A binder for this site had to meet two chemical demands: covering water-averse phenylalanine and aliphatic side chains on a set of β-strands, and accommodating the charged glutamates among them. The target was an allene oxide cyclase barrel-like domain-containing protein from an Acidimicrobiia bacterium, and the binder was a 118-residue nanobody. All structures and binding effects were computed predictions, with no experimental measurements.

Target sequence: MKVARSLSVICLAAAASIAGGTRVAGGPPQTSTETTRGLEETFVEVVPTCDNSGEPVTITTVSNVVEHITLFDDGREHSTFSQTGRFVAMSMDDPPAQVARGRFTLRGGFNANGNTVNGTFTFSVRGRTADGERISFHATEHFNVRPDGTVNEVFRCHD

Starting nanobody: QVKLEESGGGLVQAGGSLRLSCAASGSISIFYSVGWFRQAPGKEREFVADIRIRDDDTYYADSVKGRFTIYRDNYKNTVYLQMNSLKPEDTAVYYCNARRFPFSPGYWGQGTQVTVSS

Folding the sequences together gives this model.
Amino acid sequence: MKVARSLSVICLAAAASIAGGTRVAGGPPQTSTETTRGLEETFVEVVPTCDNSGEPVTITTVSNVVEHITLFDDGREHSTFSQTGRFVAMSMDDPPAQVARGRFTLRGGFNANGNTVNGTFTFSVRGRTADGERISFHATEHFNVRPDGTVNEVFRCHD
Amino acid sequence: QVKLEESGGGLVQAGGSLRLSCAASGSISIFYSVGWFRQAPGKEREFVADIRIRDDDTYYADSVKGRFTIYRDNYKNTVYLQMNSLKPEDTAVYYCNARRFPFSPGYWGQGTQVTVSS
């Protein structure tokens, strides 16, 4: 498994650049755009299906990411991102076996104010299983996180 | 901006237990998933455990299944990794990883060292 230089590093760099340890009170919003090409990541995921019925697999992606972040002087954050890439899914068996491969597009964003978050994403996957079955998956999620941490979400999916 | 901080690492004898914490500076509920990876010296980072925040489904690497348990506390905005029956091969730096969306790039913590002596 390769450890990718993640968006967390990119986000930390942008935050450190803006925050500088101390925010300037009353200043203008701090904006940045981060672009990462060829980002390689490995994680565990259930192969996306609209009924969430798959088994967990190890997914390796190679993708391009663009993130736009606005930090307001009152601590609010607005973020949008776009990601397009390829993936390979390997079973978690010993030895692992390829179970799927394909391409994906992920777009989304959120507004955060303390513990209150409103966000949305659109996630599309196209590919094939090892058995040759087509994968076509498109999902949109809208979510709201309330101050007490409870989540309200609307999820729509077609496969 | 949400930041992740790991804690709870340390030195423990084989057969012992530790509980790692991954605390978020904001709401943990903004994440689609939060999980743990580990990296031993000279090795690549490997998957340990993951929890889907919205439905609490959990996933484990075979090497830790039955010994480790991942769970969350939304009130504390924290995900925990309970590690039981520790073995010397569990020695590594443990990293918290959170993803806001499926397949999205992860937010990583700084890591916490776990050392298991024989």
């Amino acid at each position: 498994m390769k450890v990718a230089r993640s968006l967390s590093v990119i986000c930390l760099a942008a935050a450190a650049s803006i925050a500088g340890g101390t925010r300037v009170a009353g200043g203008p919003p701090q904006t940045s755009t981060e672009t990462t090409r060829g980002l390689e990541e490995t994680f565990v995921e259930v192969v996306p299906t609209c009924d969430n019925s798959g088994e967990p697999v190890t997914i390796t992606t190679v993708s391009n990411v663009v993130e736009h972040i606005t930090l307001f002087d009152d601590g609010r954050e607005h973020s949008t991102f776009s990601q397009t890439g390829r993936f390979v899914a390997m079973s978690m068996d010993d030895p692992p076996a390829q179970v799927a491969r394909g391409r994906f597009t992920l777009r989304g964003g959120f507004n955060a104010n303390g513990n209150t978050v409103n966000g949305t994403f659109t996630f599309s996957v196209r590919g094939r299983t090892a058995d040759g079955e087509r994968i076509s998956f498109h999902a949109t999620e809208h979510f709201n996180v309330r101050p007490d941490g409870t989540v309200n979400e609307v999820f729509r999916c077609h496969d | 901006q949400v930041k992740l901080e790991e804690s709870g690492g340390g030195l423990v004898q084989a057969g012992g237990s530790l509980r790692l914490s991954c605390a978020a500076s904001g709401s943990i509920s903004i994440f689609y998933s939060v999980g743990w990876f580990r990296q031993a010296p000279g090795k690549e980072r490997e998957f340990v455990a993951d929890i889907r925040i919205r439905d609490d489904d959990t996933y484990y690497a075979d090497s830790v299944k039955g010994r480790f348990t991942i769970y969350r506390d939304n009130y504390k905005n924290t995900v925990y990794l309970q590690m039981n029956s520790l073995k010397p091969e569990d020695t590594a730096v443990y990293y918290c990883n959170a993803r806001r969306f499926p397949f999205s790039p992860g937010y990583w913590g700084q890591g916490t060292q776990v050392t298991v002596s024989s």

Residues were numbered sequentially along each chain. Each mutant was made from the best design so far, the incumbent, and compared with it. Substitutions were always in the binder.

The first mutant combined Y32Q in CDR1 with G106F in CDR3. Y32 had rested against target E45, and the G106 backbone had hydrogen-bonded to target E41. The mutant was predicted to perform worse than the incumbent. It gave no reliable pose, and neither substitution could be blamed separately.

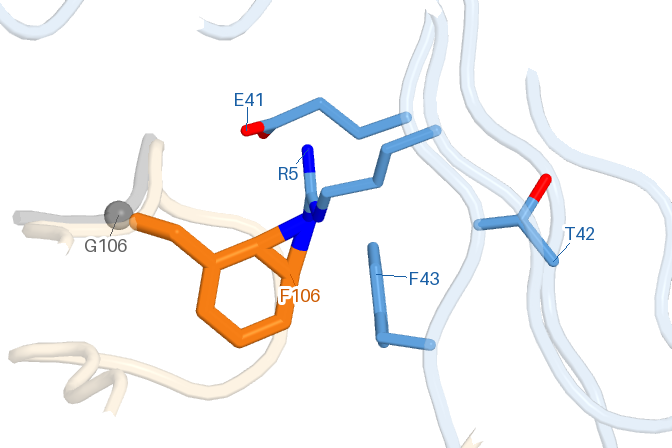
G106F beside target R5, E41, T42 and F43, with the old residue gray, the new one orange and target residues blue. These views use one predicted model apiece and draw its polar contacts as dashes; the discussion ignores those that don't recur across predictions.

D57L replaced a CDR2 aspartate that had no consistent target contact. The computed verdict was probably no real difference in affinity. Leucine found no partner either. The binder shifted and its R52 lost its bonds to target V44 and E45, apparently at little cost. D57 was kept.

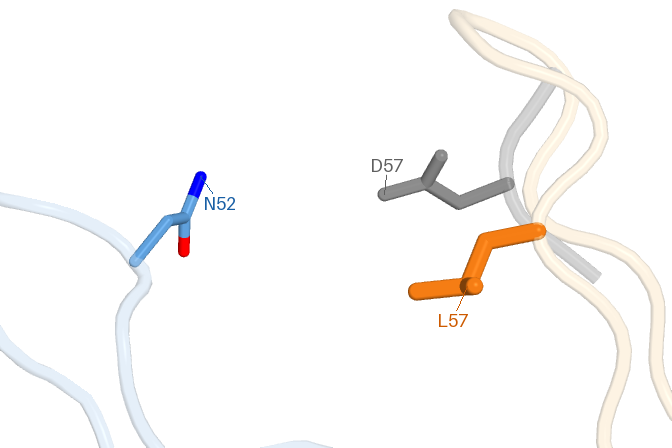
D57L with target N52.

S27Y enlarged a CDR1 serine that had grazed target N115, V145 and G149. The modelled binder held on about as tightly as the incumbent. Tyrosine settled against target N115 in a shifted pose, but this loop contact seemed to add little, and it was not carried forward.

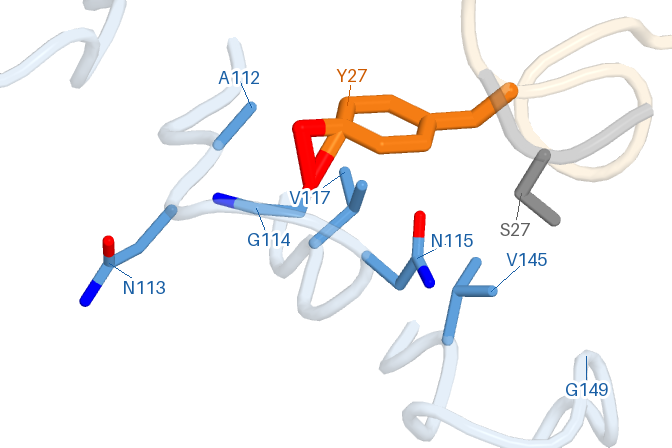
S27Y near target N115, V117, V145 and G149.

I30V shortened a CDR1 side chain that had leaned on target V117. This form was predicted to perform on a par with the incumbent. Valine only brushed target V145, suggesting that the original contact had been worth little. I30 stayed.

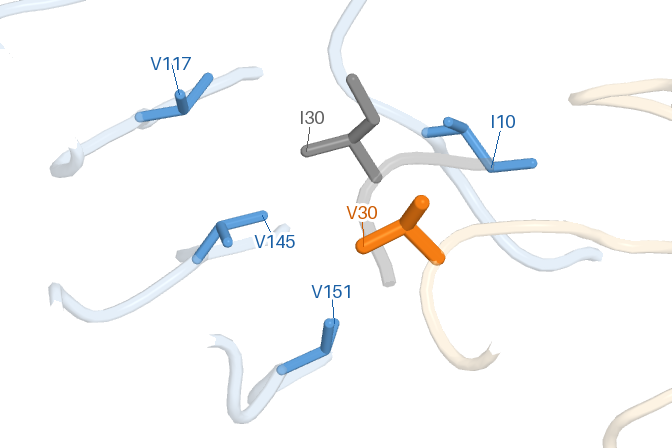
I30V with target I10, V117, V145 and V151.

Y107T removed a CDR3 ring that had lain against target C11. The prediction pointed to a large loss in affinity. No dependable pose emerged. The ring may have supported that contact or the loop's shape, and it was retained.

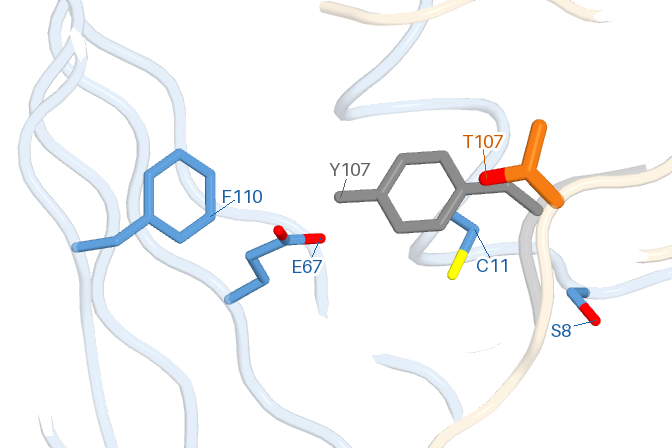
Y107T with target S8, C11, E67 and F110.

R99E reversed the charge of a CDR3 residue that had touched target F43 and hydrogen-bonded to the target V44 backbone. The binder was expected to hold on far more loosely. It could not be placed with confidence. Glutamate lacks arginine's reach and side-chain hydrogen-bond donors, and was plausibly repelled by target E41 and E45 on that strand.

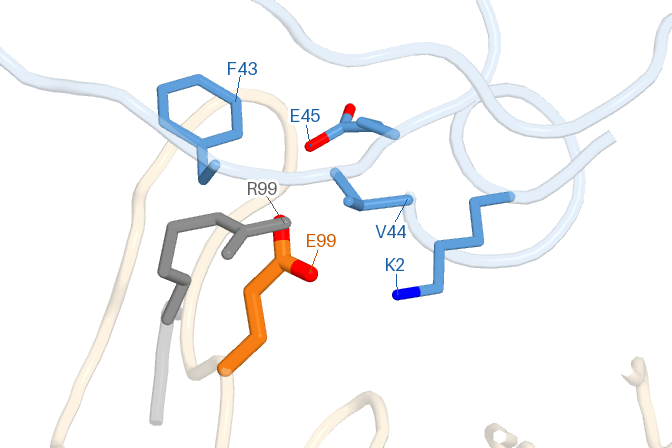
R99E with target K2, F43, V44 and E45.

G106S added a small side chain where glycine had bonded to target E41 through its backbone alone. This form was predicted to outperform the incumbent and took its place. Serine kept the backbone bond and added one from its hydroxyl to the same glutamate, the likely source of the gain.

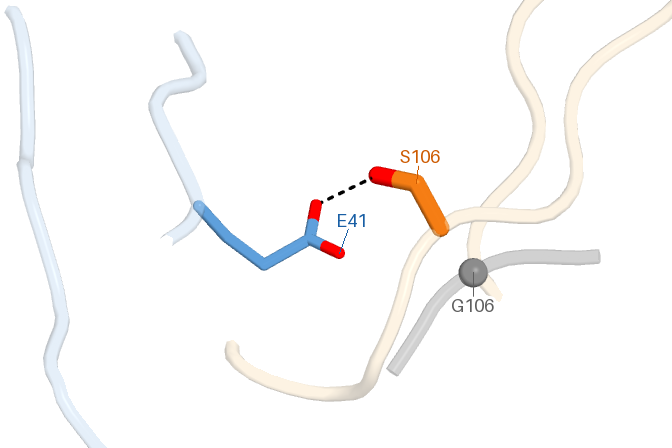
G106S with target E41.

F103K replaced a CDR3 ring surrounded by target F43, P48, I59, F87, F104 and F123, at a position whose backbone bonded to target Q83. The computed result was a large loss in affinity. No trustworthy pose was found, probably because lysine could not fill the pocket as the ring had, and burying its charge would be costly.

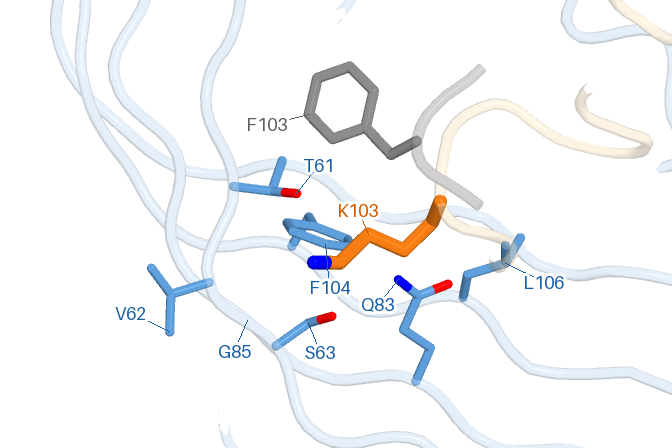
F103K laid onto the earlier design's pose, with target T61, Q83, F104 and L106.

R52S came with the reversion S106G. In CDR2, R52 had bonded to the target V44 backbone and formed a salt bridge with target E45, while S106 had held target E41. The modelled grip was looser than the incumbent's. S52 made no lasting contact, glycine kept only the backbone bond, and a shift in pose cost binder R99 its bond to target V44. Undoing the serine probably contributed, leaving the effect of R52S unresolved.

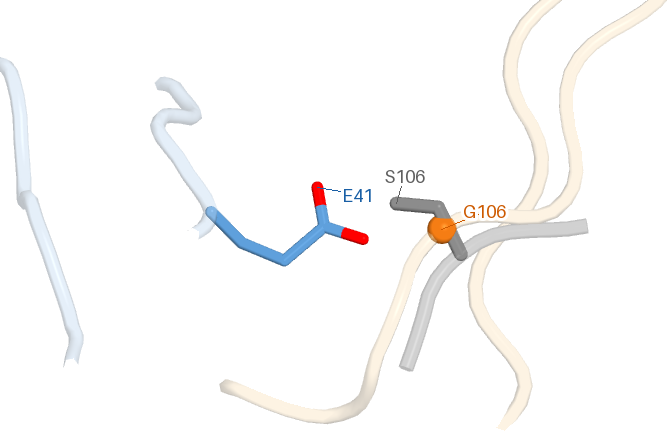
S106G with target E41.

P105A replaced a CDR3 proline that had sat against target L39 and Q83. Predicted performance matched the incumbent, which stayed. The pose moved and the alanine backbone hydrogen-bonded to target Q83, perhaps offsetting the lost packing.

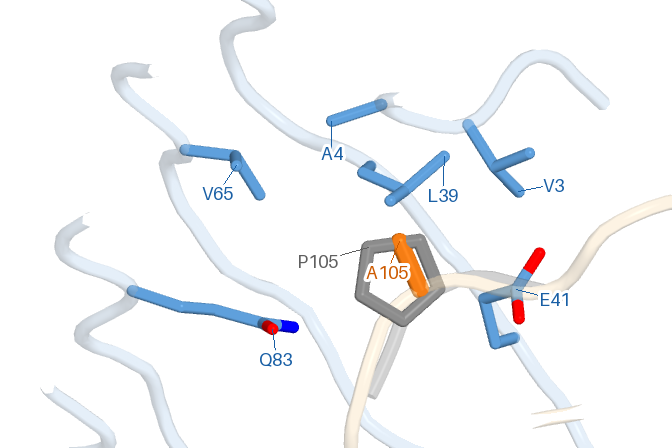
P105A near target L39, E41, V65 and Q83.

The next mutant paired P105A with R52K, altering both the proline on target L39 and Q83 and the arginine bonded to target V44 and E45. The computed verdict was a probable gain in affinity, and both substitutions entered the incumbent. Lysine kept the bond to target V44 without the salt bridge, while alanine only skimmed target L39, E41 and Q83. In the shifted pose, binder S29 gained packing against target G149 and binder R99 lost its bond to target V44. Since P105A alone had been neutral, lysine or the combination seemed responsible, though the contacts did not explain why.

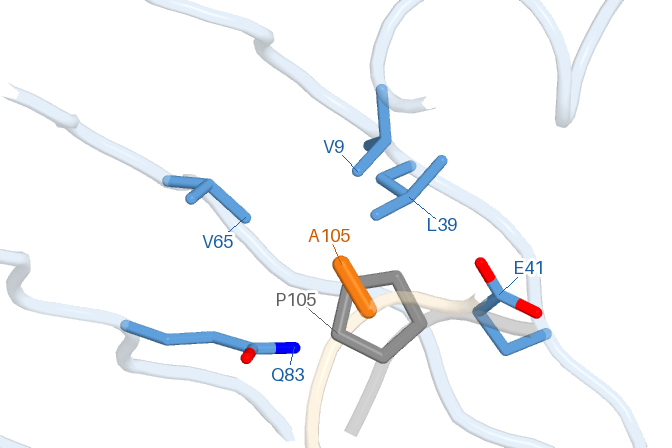
P105A in the paired mutant, with target V9, L39, E41, V65 and Q83.

S104N enlarged a CDR3 serine in light contact with target Q83 and L106. The binder was predicted to hold on far more loosely. Asparagine grazed those residues and target I10, but the pose moved. Binder R99 regained its bond and binder F101 met target I10, while CDR1 lost its hold on target G149 and V117. The extra bulk may have displaced the binder.

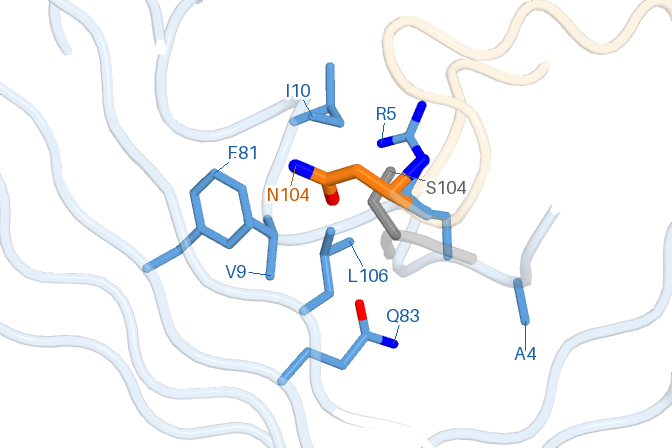
S104N near target I10, F81, Q83 and L106.

S106M and Y107I were made together. S106 had hydrogen-bonded to target E41, whereas Y107 by then had no stable contact. The mutant performed worse in the prediction. Methionine kept the backbone bond and lay against target E41 and F43, and isoleucine found no partner. The pose shifted, again restoring the binder R99 bond while detaching CDR1 from target G149 and V117. Losing the hydroxyl was a plausible cause, but Y107I could also have contributed.

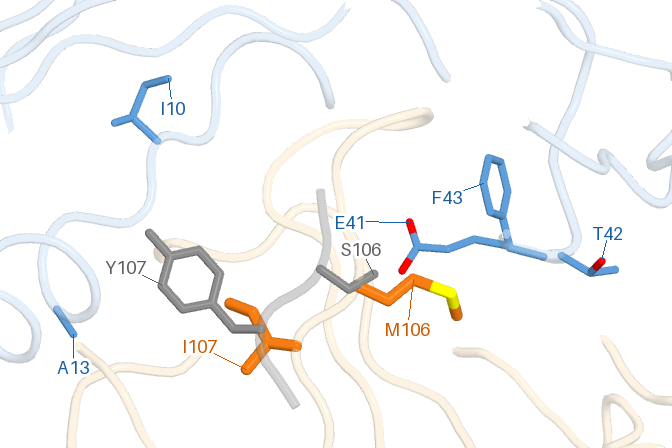
S106M and Y107I with target I10, A13, E41, T42 and F43.

R100V shortened a CDR3 residue that had rested on target F110. The calculation suggested a loss in affinity. Valine touched target C11 instead, and as the pose shifted, binder I30, F101 and P102 lost target V117, F143 and F121, respectively. The long arginine had probably helped seat these hydrophobic contacts.

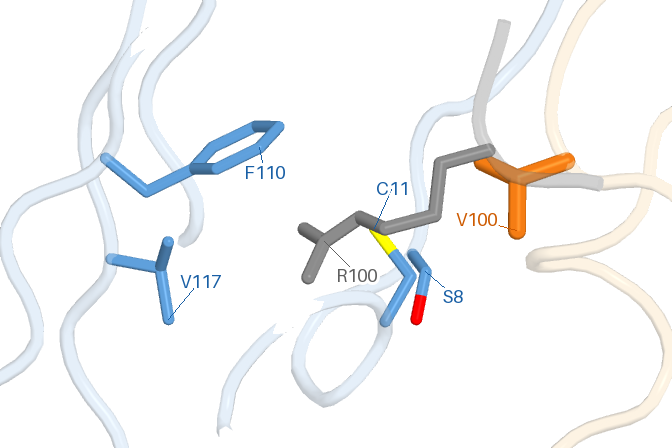
R100V with target S8, C11, F110 and V117.

I30F put a ring where the CDR1 isoleucine had touched target V117. The modelled binder held on more tightly and became the incumbent. Phenylalanine spanned target F110, V117 and F143, while binder R100 gave up its contact with target F110. The ring probably covered a hydrophobic patch that isoleucine and valine had both been too small to exploit.

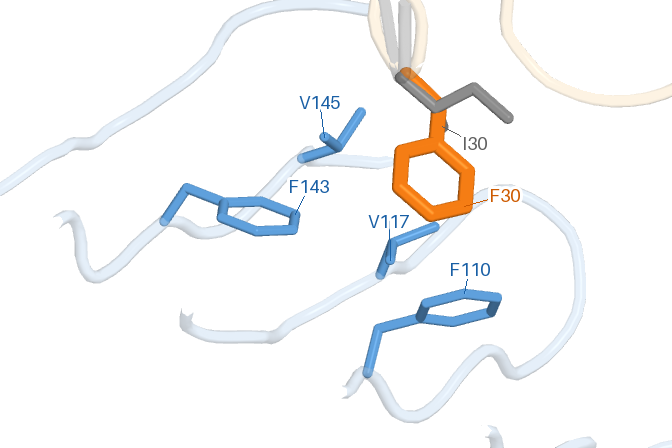
I30F with target F110, V117, F143 and V145.

F103T replaced the ring enclosed by target F43, P48, I59, T61, F87, F104 and F123. This form was predicted to perform far worse than the incumbent. It yielded no credible pose. Threonine is uncharged, so its failure alongside lysine suggested that the pocket needed hydrophobic bulk.

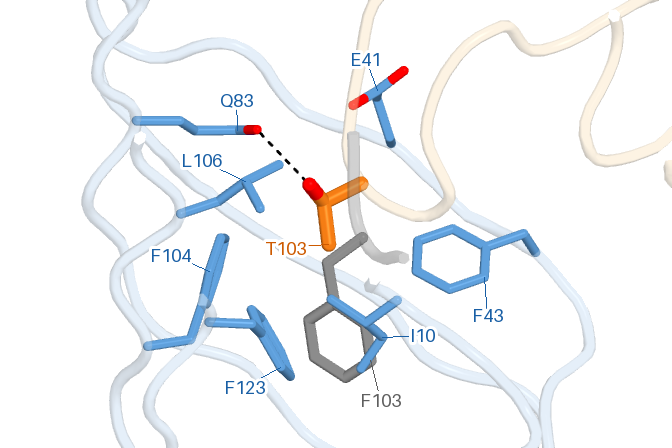
F103T near target F43, Q83, F104, L106 and F123.

The best design carried I30F, R52K, P105A and G106S. It was predicted to bind far better than the starting nanobody, with a confidently modelled interface.

Final nanobody: QVKLEESGGGLVQAGGSLRLSCAASGSISFFYSVGWFRQAPGKEREFVADIKIRDDDTYYADSVKGRFTIYRDNYKNTVYLQMNSLKPEDTAVYYCNARRFPFSASYWGQGTQVTVSS

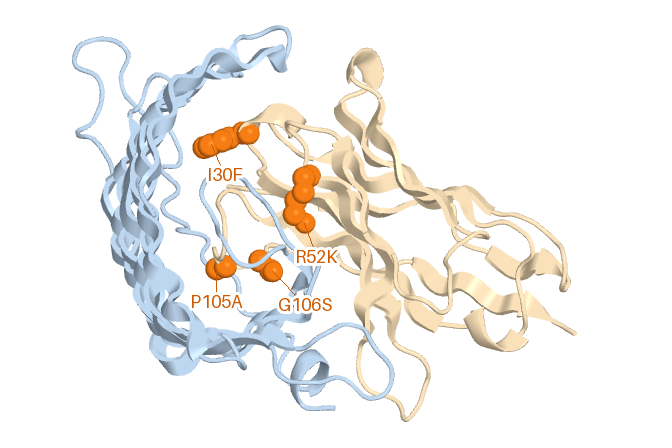
The final complex, with the target pale blue, the binder pale orange and the substituted side chains as orange spheres.

Overall, the predictions favored a hydrophobic center with polar bonds around it. Binder F103 filled the main pocket, F101 and P102 covered neighboring target phenylalanines, and an aromatic residue at binder position 30 extended that coverage. Along the acidic strand, the preferred binder residues were a small hydroxyl donor at 106 for target E41, arginine at 99 against target F43, and lysine at 52, accompanied by alanine at 105. That lysine formed a salt bridge with target E45 in the final model. Binder R54 paired with target E141 and E153, but was never varied.

The predictions disfavored charged or small polar residues at binder position 103, an acid at 99, asparagine in place of the small serine at 104, valine at 100, and loss of the tyrosine at 107. New local contacts did not compensate when the binder shifted and CDR1 lost its packing.